Designing a minibinder against a Panacea domain antitoxin

The target is an antitoxin SocA-like Panacea domain-containing protein from Bacteroidales. Its site mixes exposed tyrosines, methionines and other greasy side chains with polar loops and charged residues. A 63-residue binder has to cover the nonpolar surface while replacing the hydrogen bonds that buried polar groups would otherwise make with water. All structures and binding outcomes here are computed, not measured.

Target sequence: MNTCNMRAEKDILKIKAVLLYMLNKFDEKVDFIKLFKLLYLAQKEHLRLYGIPLIKDDFYTFKAGPAPSIIYNICKFAKGECSDKSLELIAKTIQVTTEKDKKVNFVKALENPDMNRLSKSNLRVIDDIYDKYQACSSSKLSNITHDAAWRKNWNEDEKKPKKIPINDIVLAAGVSDGMRKYIQESLLMNGMS

Starting binder: MKKKKYKRPPSPYDKALEKYAKKYQKYSKSGKASSKKARKELLKAFKELLNDISAAEEAEEKR

The two are predicted to dock like this:
Amino acid sequence: MNTCNMRAEKDILKIKAVLLYMLNKFDEKVDFIKLFKLLYLAQKEHLRLYGIPLIKDDFYTFKAGPAPSIIYNICKFAKGECSDKSLELIAKTIQVTTEKDKKVNFVKALENPDMNRLSKSNLRVIDDIYDKYQACSSSKLSNITHDAAWRKNWNEDEKKPKKIPINDIVLAAGVSDGMRKYIQESLLMNGMS
Amino acid sequence: MKKKKYKRPPSPYDKALEKYAKKYQKYSKSGKASSKKARKELLKAFKELLNDISAAEEAEEKR
Repeated sequence: MNTCNMRAEKDILKIKAVLLYMLNKFDEKVDFIKLFKLLYLAQKEHLRLYGIPLIKDDFYTFKAGPAPSIIYNICKFAKGECSDKSLELIAKTIQVTTEKDKKVNFVKALENPDMNRLSKSNLRVIDDIYDKYQACSSSKLSNITHDAAWRKNWNEDEKKPKKIPINDIVLAAGVSDGMRKYIQESLLMNGMS
Repeated sequence: MKKKKYKRPPSPYDKALEKYAKKYQKYSKSGKASSKKARKELLKAFKELLNDISAAEEAEEKR
């Protein structure tokens, strides 16, 4: 098999490491909304500071705000609501529970992240975002993440998830136009748009 | 399972990412990011980052 398939496997392992590292910041468990919005804010901040994404996962518009697609499917697999067997090994590293009658899903890590896949810049951003926002309610995080990138891509008539182009996230992060154009070109070189 | 805050071990990517981050932030701060020259230098630095990451990953796999 060629190097493109090996790269995709390494990208998934990076997503796993970031997911588990963020989950390990919580003493026990965290709800889906808070987790996904912290990950969005971390992606946005990493793009602002370093011009490269924290993870190669696409964020989609949901009513509650942006959520990362691969990570959400991993969580759904662990909940028993996704049949994509390619996610099984990663999904076994987390536990999803649902509070009875409240429809709130929680997730916790069952193993430690592979720290060899996390750079100093990754850790700085995740730590800073957690420290800044972890005390916010999920409702407040939802409101904060209805930012310009979400609003541009949300179809109120259909209310269907839609991919948020990463360039729109870069714009919402307040990156200058010149740096935004550079980032857009670099993302195409790395197979992401 | 017991969970603790991790000490920060060196990542095999840290040197490559620090080098790239300095170049990115230089042009982000200078206000010269829209020049054709700045864009070329940034893209060259990005290609070097991708190569350095791949080399670090290959070296780690051989251990």

Each candidate is built on the running best and compared with it. Mutations always refer to the binder.

1. L42I with L49A, both in helix 2, ranks worse. I42 still touches target M179 and Y182, but the backbone hydrogen bond to Y182 disappears, and A49 gives up a marginal contact with target I52. A beta-branched residue may suit this helix poorly, though either mutation could be responsible.

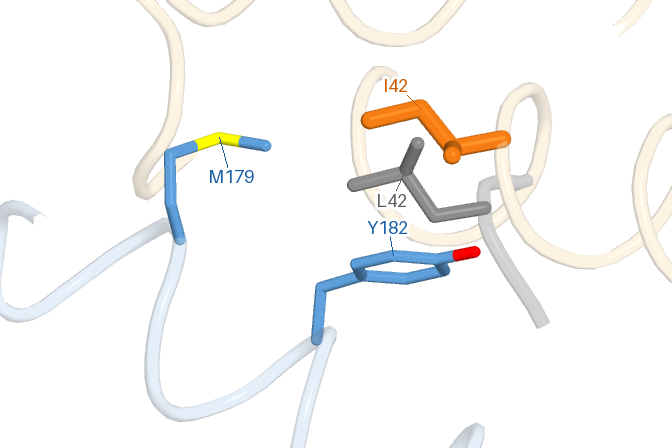
L42I beside target M179 and Y182, with the old side chain gray, the new one orange and target residues blue. The close-ups each come from a single predicted structure, whose polar contacts are dashed; the text counts only contacts that most of the models share.

2. Y24R with S28V, in helix 1, gives a large predicted loss. Y24 lies against target L49, Y50, G51, M179, Y182 and I183 and hydrogen-bonds to the R48 backbone, while S28 touches M179. The mutant cannot be placed reliably on the target. Putting a charge into that mostly nonpolar patch is the likely problem, but V28 may contribute.

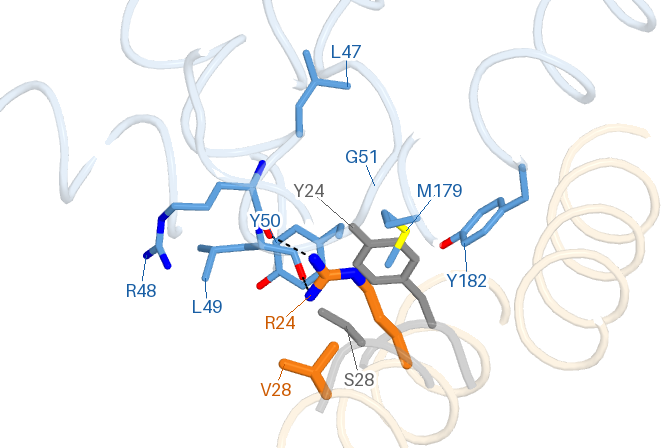
Y24R and S28V with target L47 through G51, M179 and Y182.

3. S54D, in helix 2, leaves predicted binding unchanged. The serine has no lasting contact, and the aspartate forms a salt bridge with target R7. The pairing may only just repay the cost of shedding water.

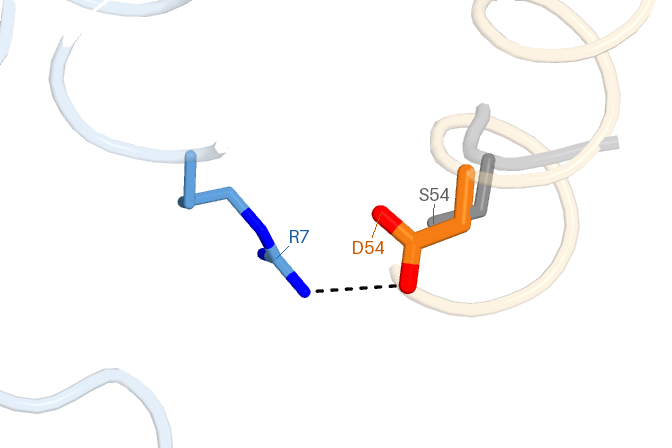
S54D with target R7.

4. K3F with P10R, in the N-terminal loop, ranks about the same. K3 only grazes target N24, and P10 and both replacements lack steady partners. Binder L17 and E57 lose contacts with target S119 and K10 at no evident cost.

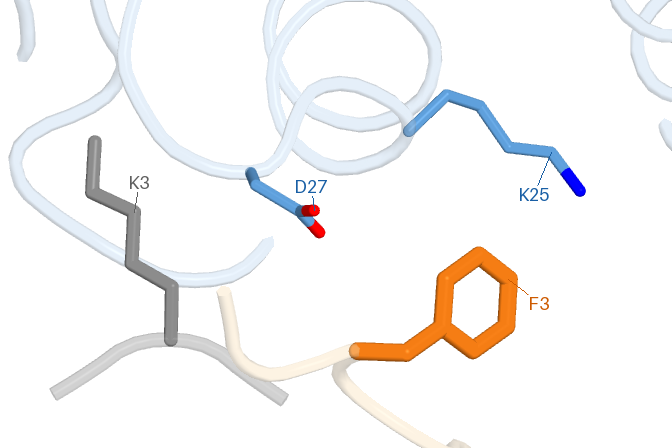
K3F near target K25 and D27, with the old binder overlaid on the new pose.

5. Y13F with Q25D, in helix 1, makes no real difference to the ranking. The binder adopts another pose, with position 13 moving from target S119 to Y50. Q25's hydrogen bond to the target L49 backbone gives way to a salt bridge with K181, alongside a like charge at D177. With the pose changed, this says little about either position in the original one.

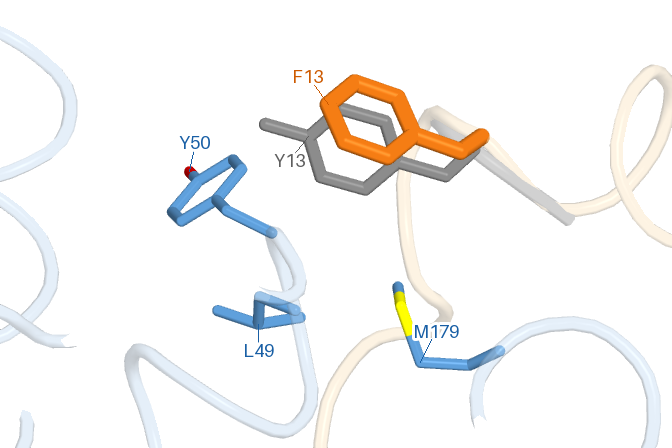
Y13F with target L49, Y50 and M179, the old binder overlaid on the new pose.

6. With A21F, in helix 1, predicted binding is unchanged. The ring keeps alanine's contact with target Y50 and also reaches I52 and S121, while binder L17 loses target S119. There seems to be room for bulk here, but no reward for it.

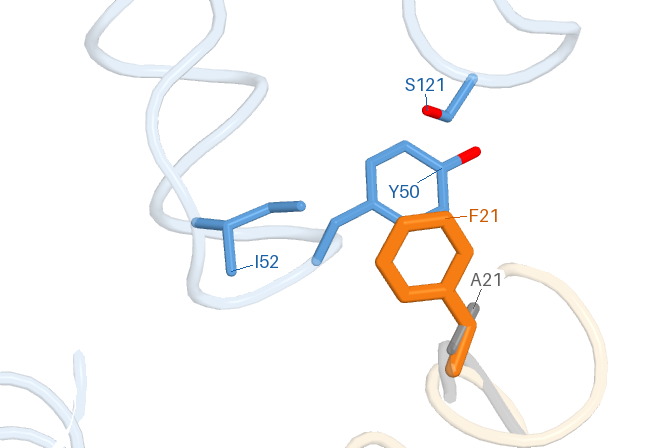
A21F with target Y50, I52 and S121.

7. E60Y, near the end of helix 2, ranks better and becomes the running best. The glutamate hardly reaches target N116, whereas tyrosine rests on N116 and R117 and hydrogen-bonds to D114. It plausibly suits this polar loop by offering both a broad face and a hydrogen bond donor where the old side chain shared D114's charge. Binder E61 also switches its salt bridge from target K10 to R117.

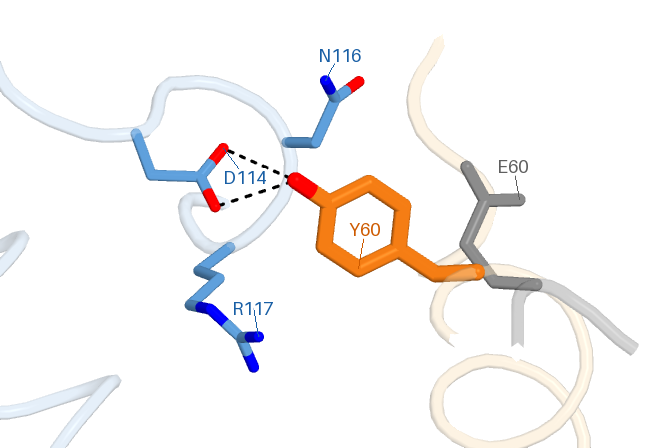
E60Y with target D114, N116 and R117.

8. L49M with E61R, in helix 2, brings a predicted gain, and both join E60Y in the running best. M49 touches target I52 as the leucine does. The charge reversal at 61 trades target R117 for packing and a salt bridge with E9. Binder Y13 also gains target K14 and L118, and binder D14 gains S119, although Y24 and L42 lose their hydrogen bonds. The new charge pairing is an attractive explanation, but neither mutation is tested alone.

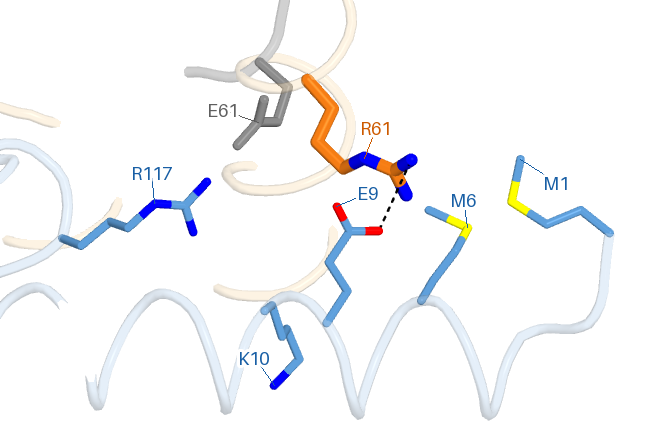
E61R with target M1, M6, E9, K10 and R117.

9. Q25H, in helix 1, reduces predicted binding. Both side chains hydrogen-bond to the target L49 backbone and touch Y50, so the local contacts do not explain it. Farther along the helix, binder Y13 and D14 lose their recently gained contacts, which may reflect a subtle change in how it sits.

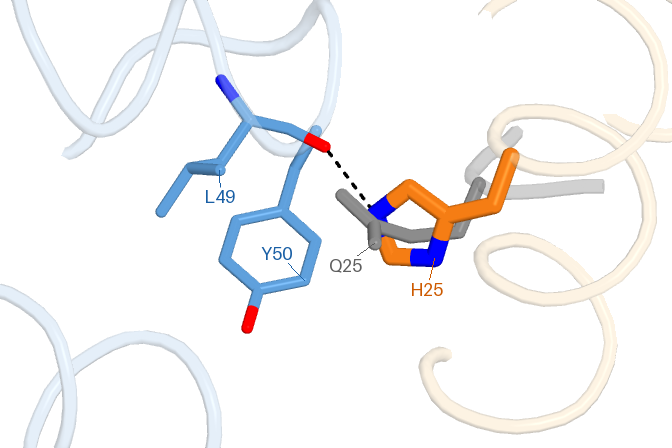
Q25H with target L49 and Y50.

10. Y13K with Y20A, in helix 1, ranks far worse. Y13 hydrogen-bonds to target K14 and covers R117, L118 and S119. Y20 packs against target I52 and Y182, with hydrogen bonds to Y182 and the Y50 backbone. Neither replacement holds a contact, and the pose shifts. Lysine may be unwelcome beside K14 and R117, but removing two rings at once leaves the blame unresolved.

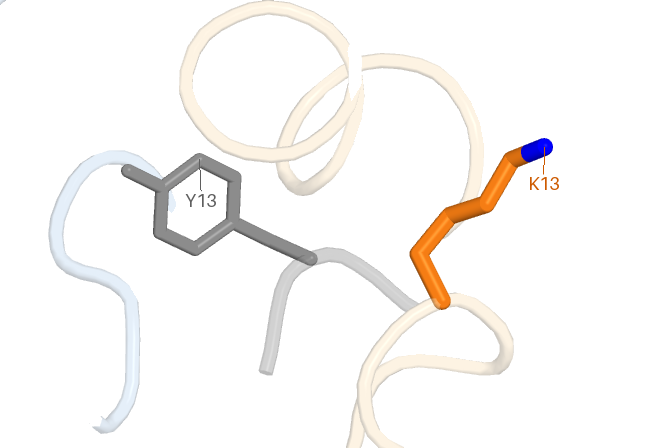
Y13K, with the old binder overlaid on the new pose and no target residue close enough to draw.

11. K5L, in the N-terminal loop, produces neither a predicted gain nor a loss. Neither residue stays in contact with the target, so the added hydrophobicity apparently has nothing to bury against.

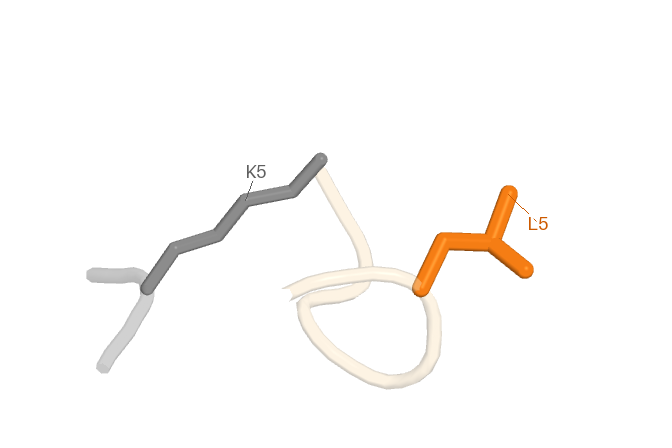
K5L, with the old binder overlaid on the new pose and no target residue within drawing range.

12. E18A, in helix 1, is a predicted loss. The glutamate hydrogen-bonds to target S119 and S121 and to the backbone of K120 and S121, while also packing against those last two. Alanine does none of this. A carboxylate is well suited to such a cluster of donors, and removing it probably leaves them less well satisfied.

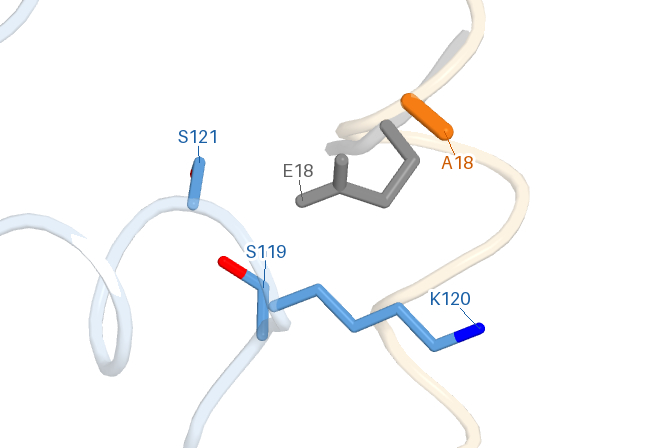
E18A with target S119, K120 and S121.

13. F46Y, in helix 2, ranks level with the running best. The ring keeps target I52, S186, M189 and N190 and adds a hydrogen bond to N190. Binder E18 and Y20 each lose a bond to the target backbone, and L43 loses M189, perhaps cancelling any benefit.

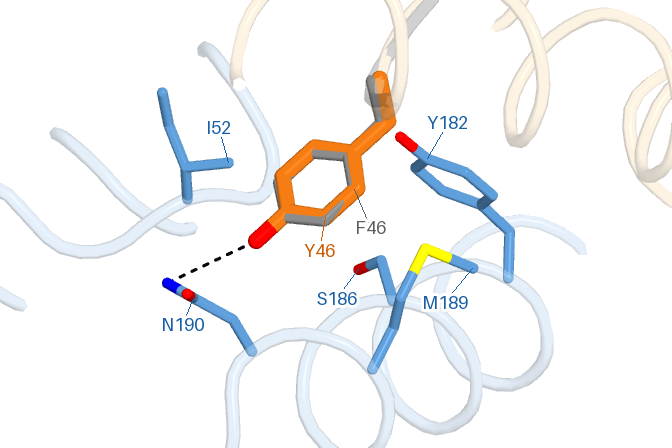
F46Y with target I52, Y182, S186, M189 and N190.

14. For L42Y with F46Y, both in helix 2, predicted binding is reduced. Y42 keeps target M179 and Y182 and adds a hydrogen bond to S186. Y46 now bonds to the S186 backbone and loses M189, while binder Y13 and D14 also shed contacts. Since F46Y alone is neutral, the cost points to L42Y or to crowding between the two rings.

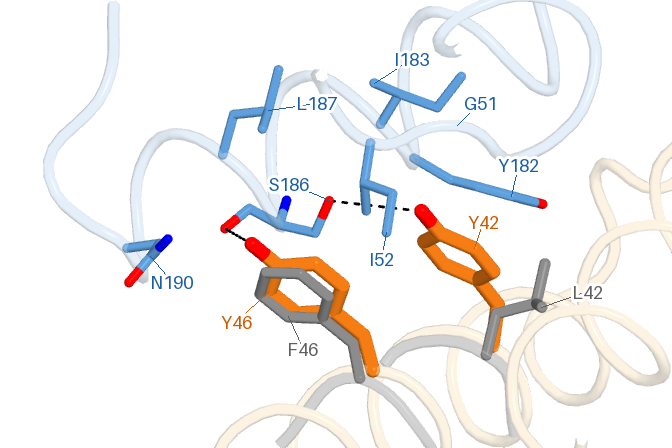
L42Y and F46Y with target G51, I52, Y182, I183, S186, L187 and N190.

15. Y20V, in helix 1, ranks about the same. Valine keeps only target I52, giving up the Y182 contact and both hydrogen bonds. Those interactions therefore look dispensable. This casts more suspicion on Y13K in candidate 10, although alanine at 20 could be less tolerable than valine.

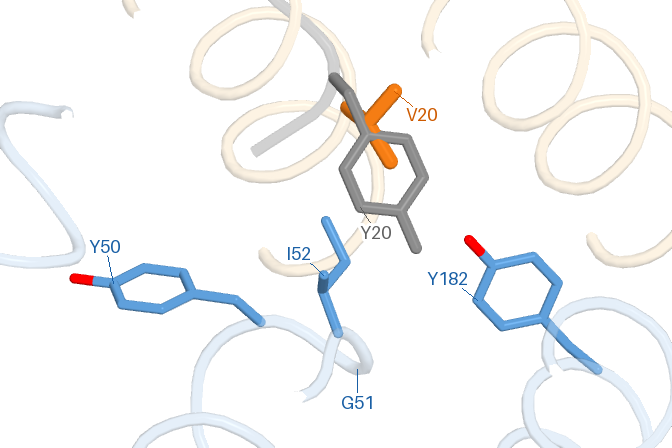
Y20V with target Y50, G51, I52 and Y182.

16. R8Y, in the N-terminal loop, leaves predicted binding where it is. Arginine lies along target M115, K120 and L123. Tyrosine exchanges M115 for S119 and adds a hydrogen bond to the K120 backbone, while binder Y20 loses its bond to target Y50. Either large side chain appears to cover this surface adequately.

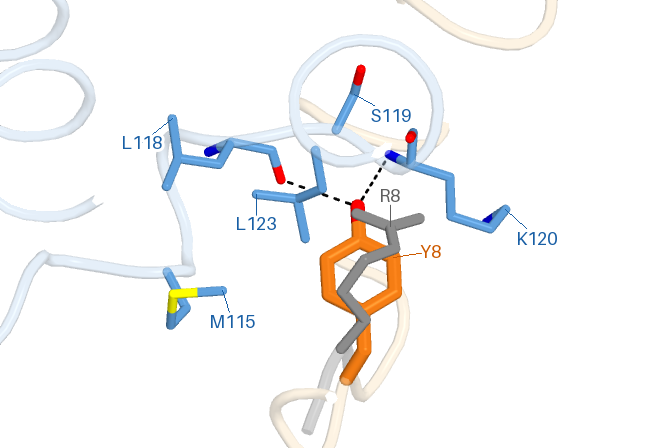
R8Y with target M115, L118, S119, K120 and L123.

The overall best is candidate 8, carrying L49M, E60Y and E61R. It ranks far better than the start, and its interface is predicted with confidence.

Final binder: MKKKKYKRPPSPYDKALEKYAKKYQKYSKSGKASSKKARKELLKAFKEMLNDISAAEEAYRKR

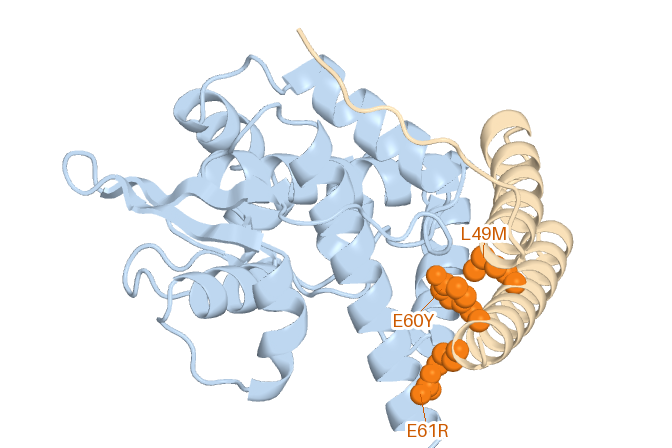
The final complex, with the target pale blue, the binder pale orange and the side chains that differ from the start as orange spheres.

So what does this target want? The predictions favor aromatic and nonpolar side chains over target Y50, I52 and the helical face from M179 to M189, supplied by binder Y24, L42, L43, M49 and either phenylalanine or tyrosine at 46. Along the target stretch from D114 to S121, they favor packing combined with hydrogen bonding: binder E18 and Y60 have direct support, and a ring at 13 probably matters too. Binder position 25 does better as glutamine than as histidine, and arginine at 61, opposite target E9, is favored together with M49.

The predictions argue against stripping the carboxylate from binder position 18. With the caution that these come from paired mutations, they also disfavor positive charges at 13 or 24 and isoleucine or tyrosine at 42. Binder positions 3, 5, 8, 10, 20, 21 and 54 tolerate at least one substitution, and an extra hydrogen bond or salt bridge does not by itself ensure a predicted gain.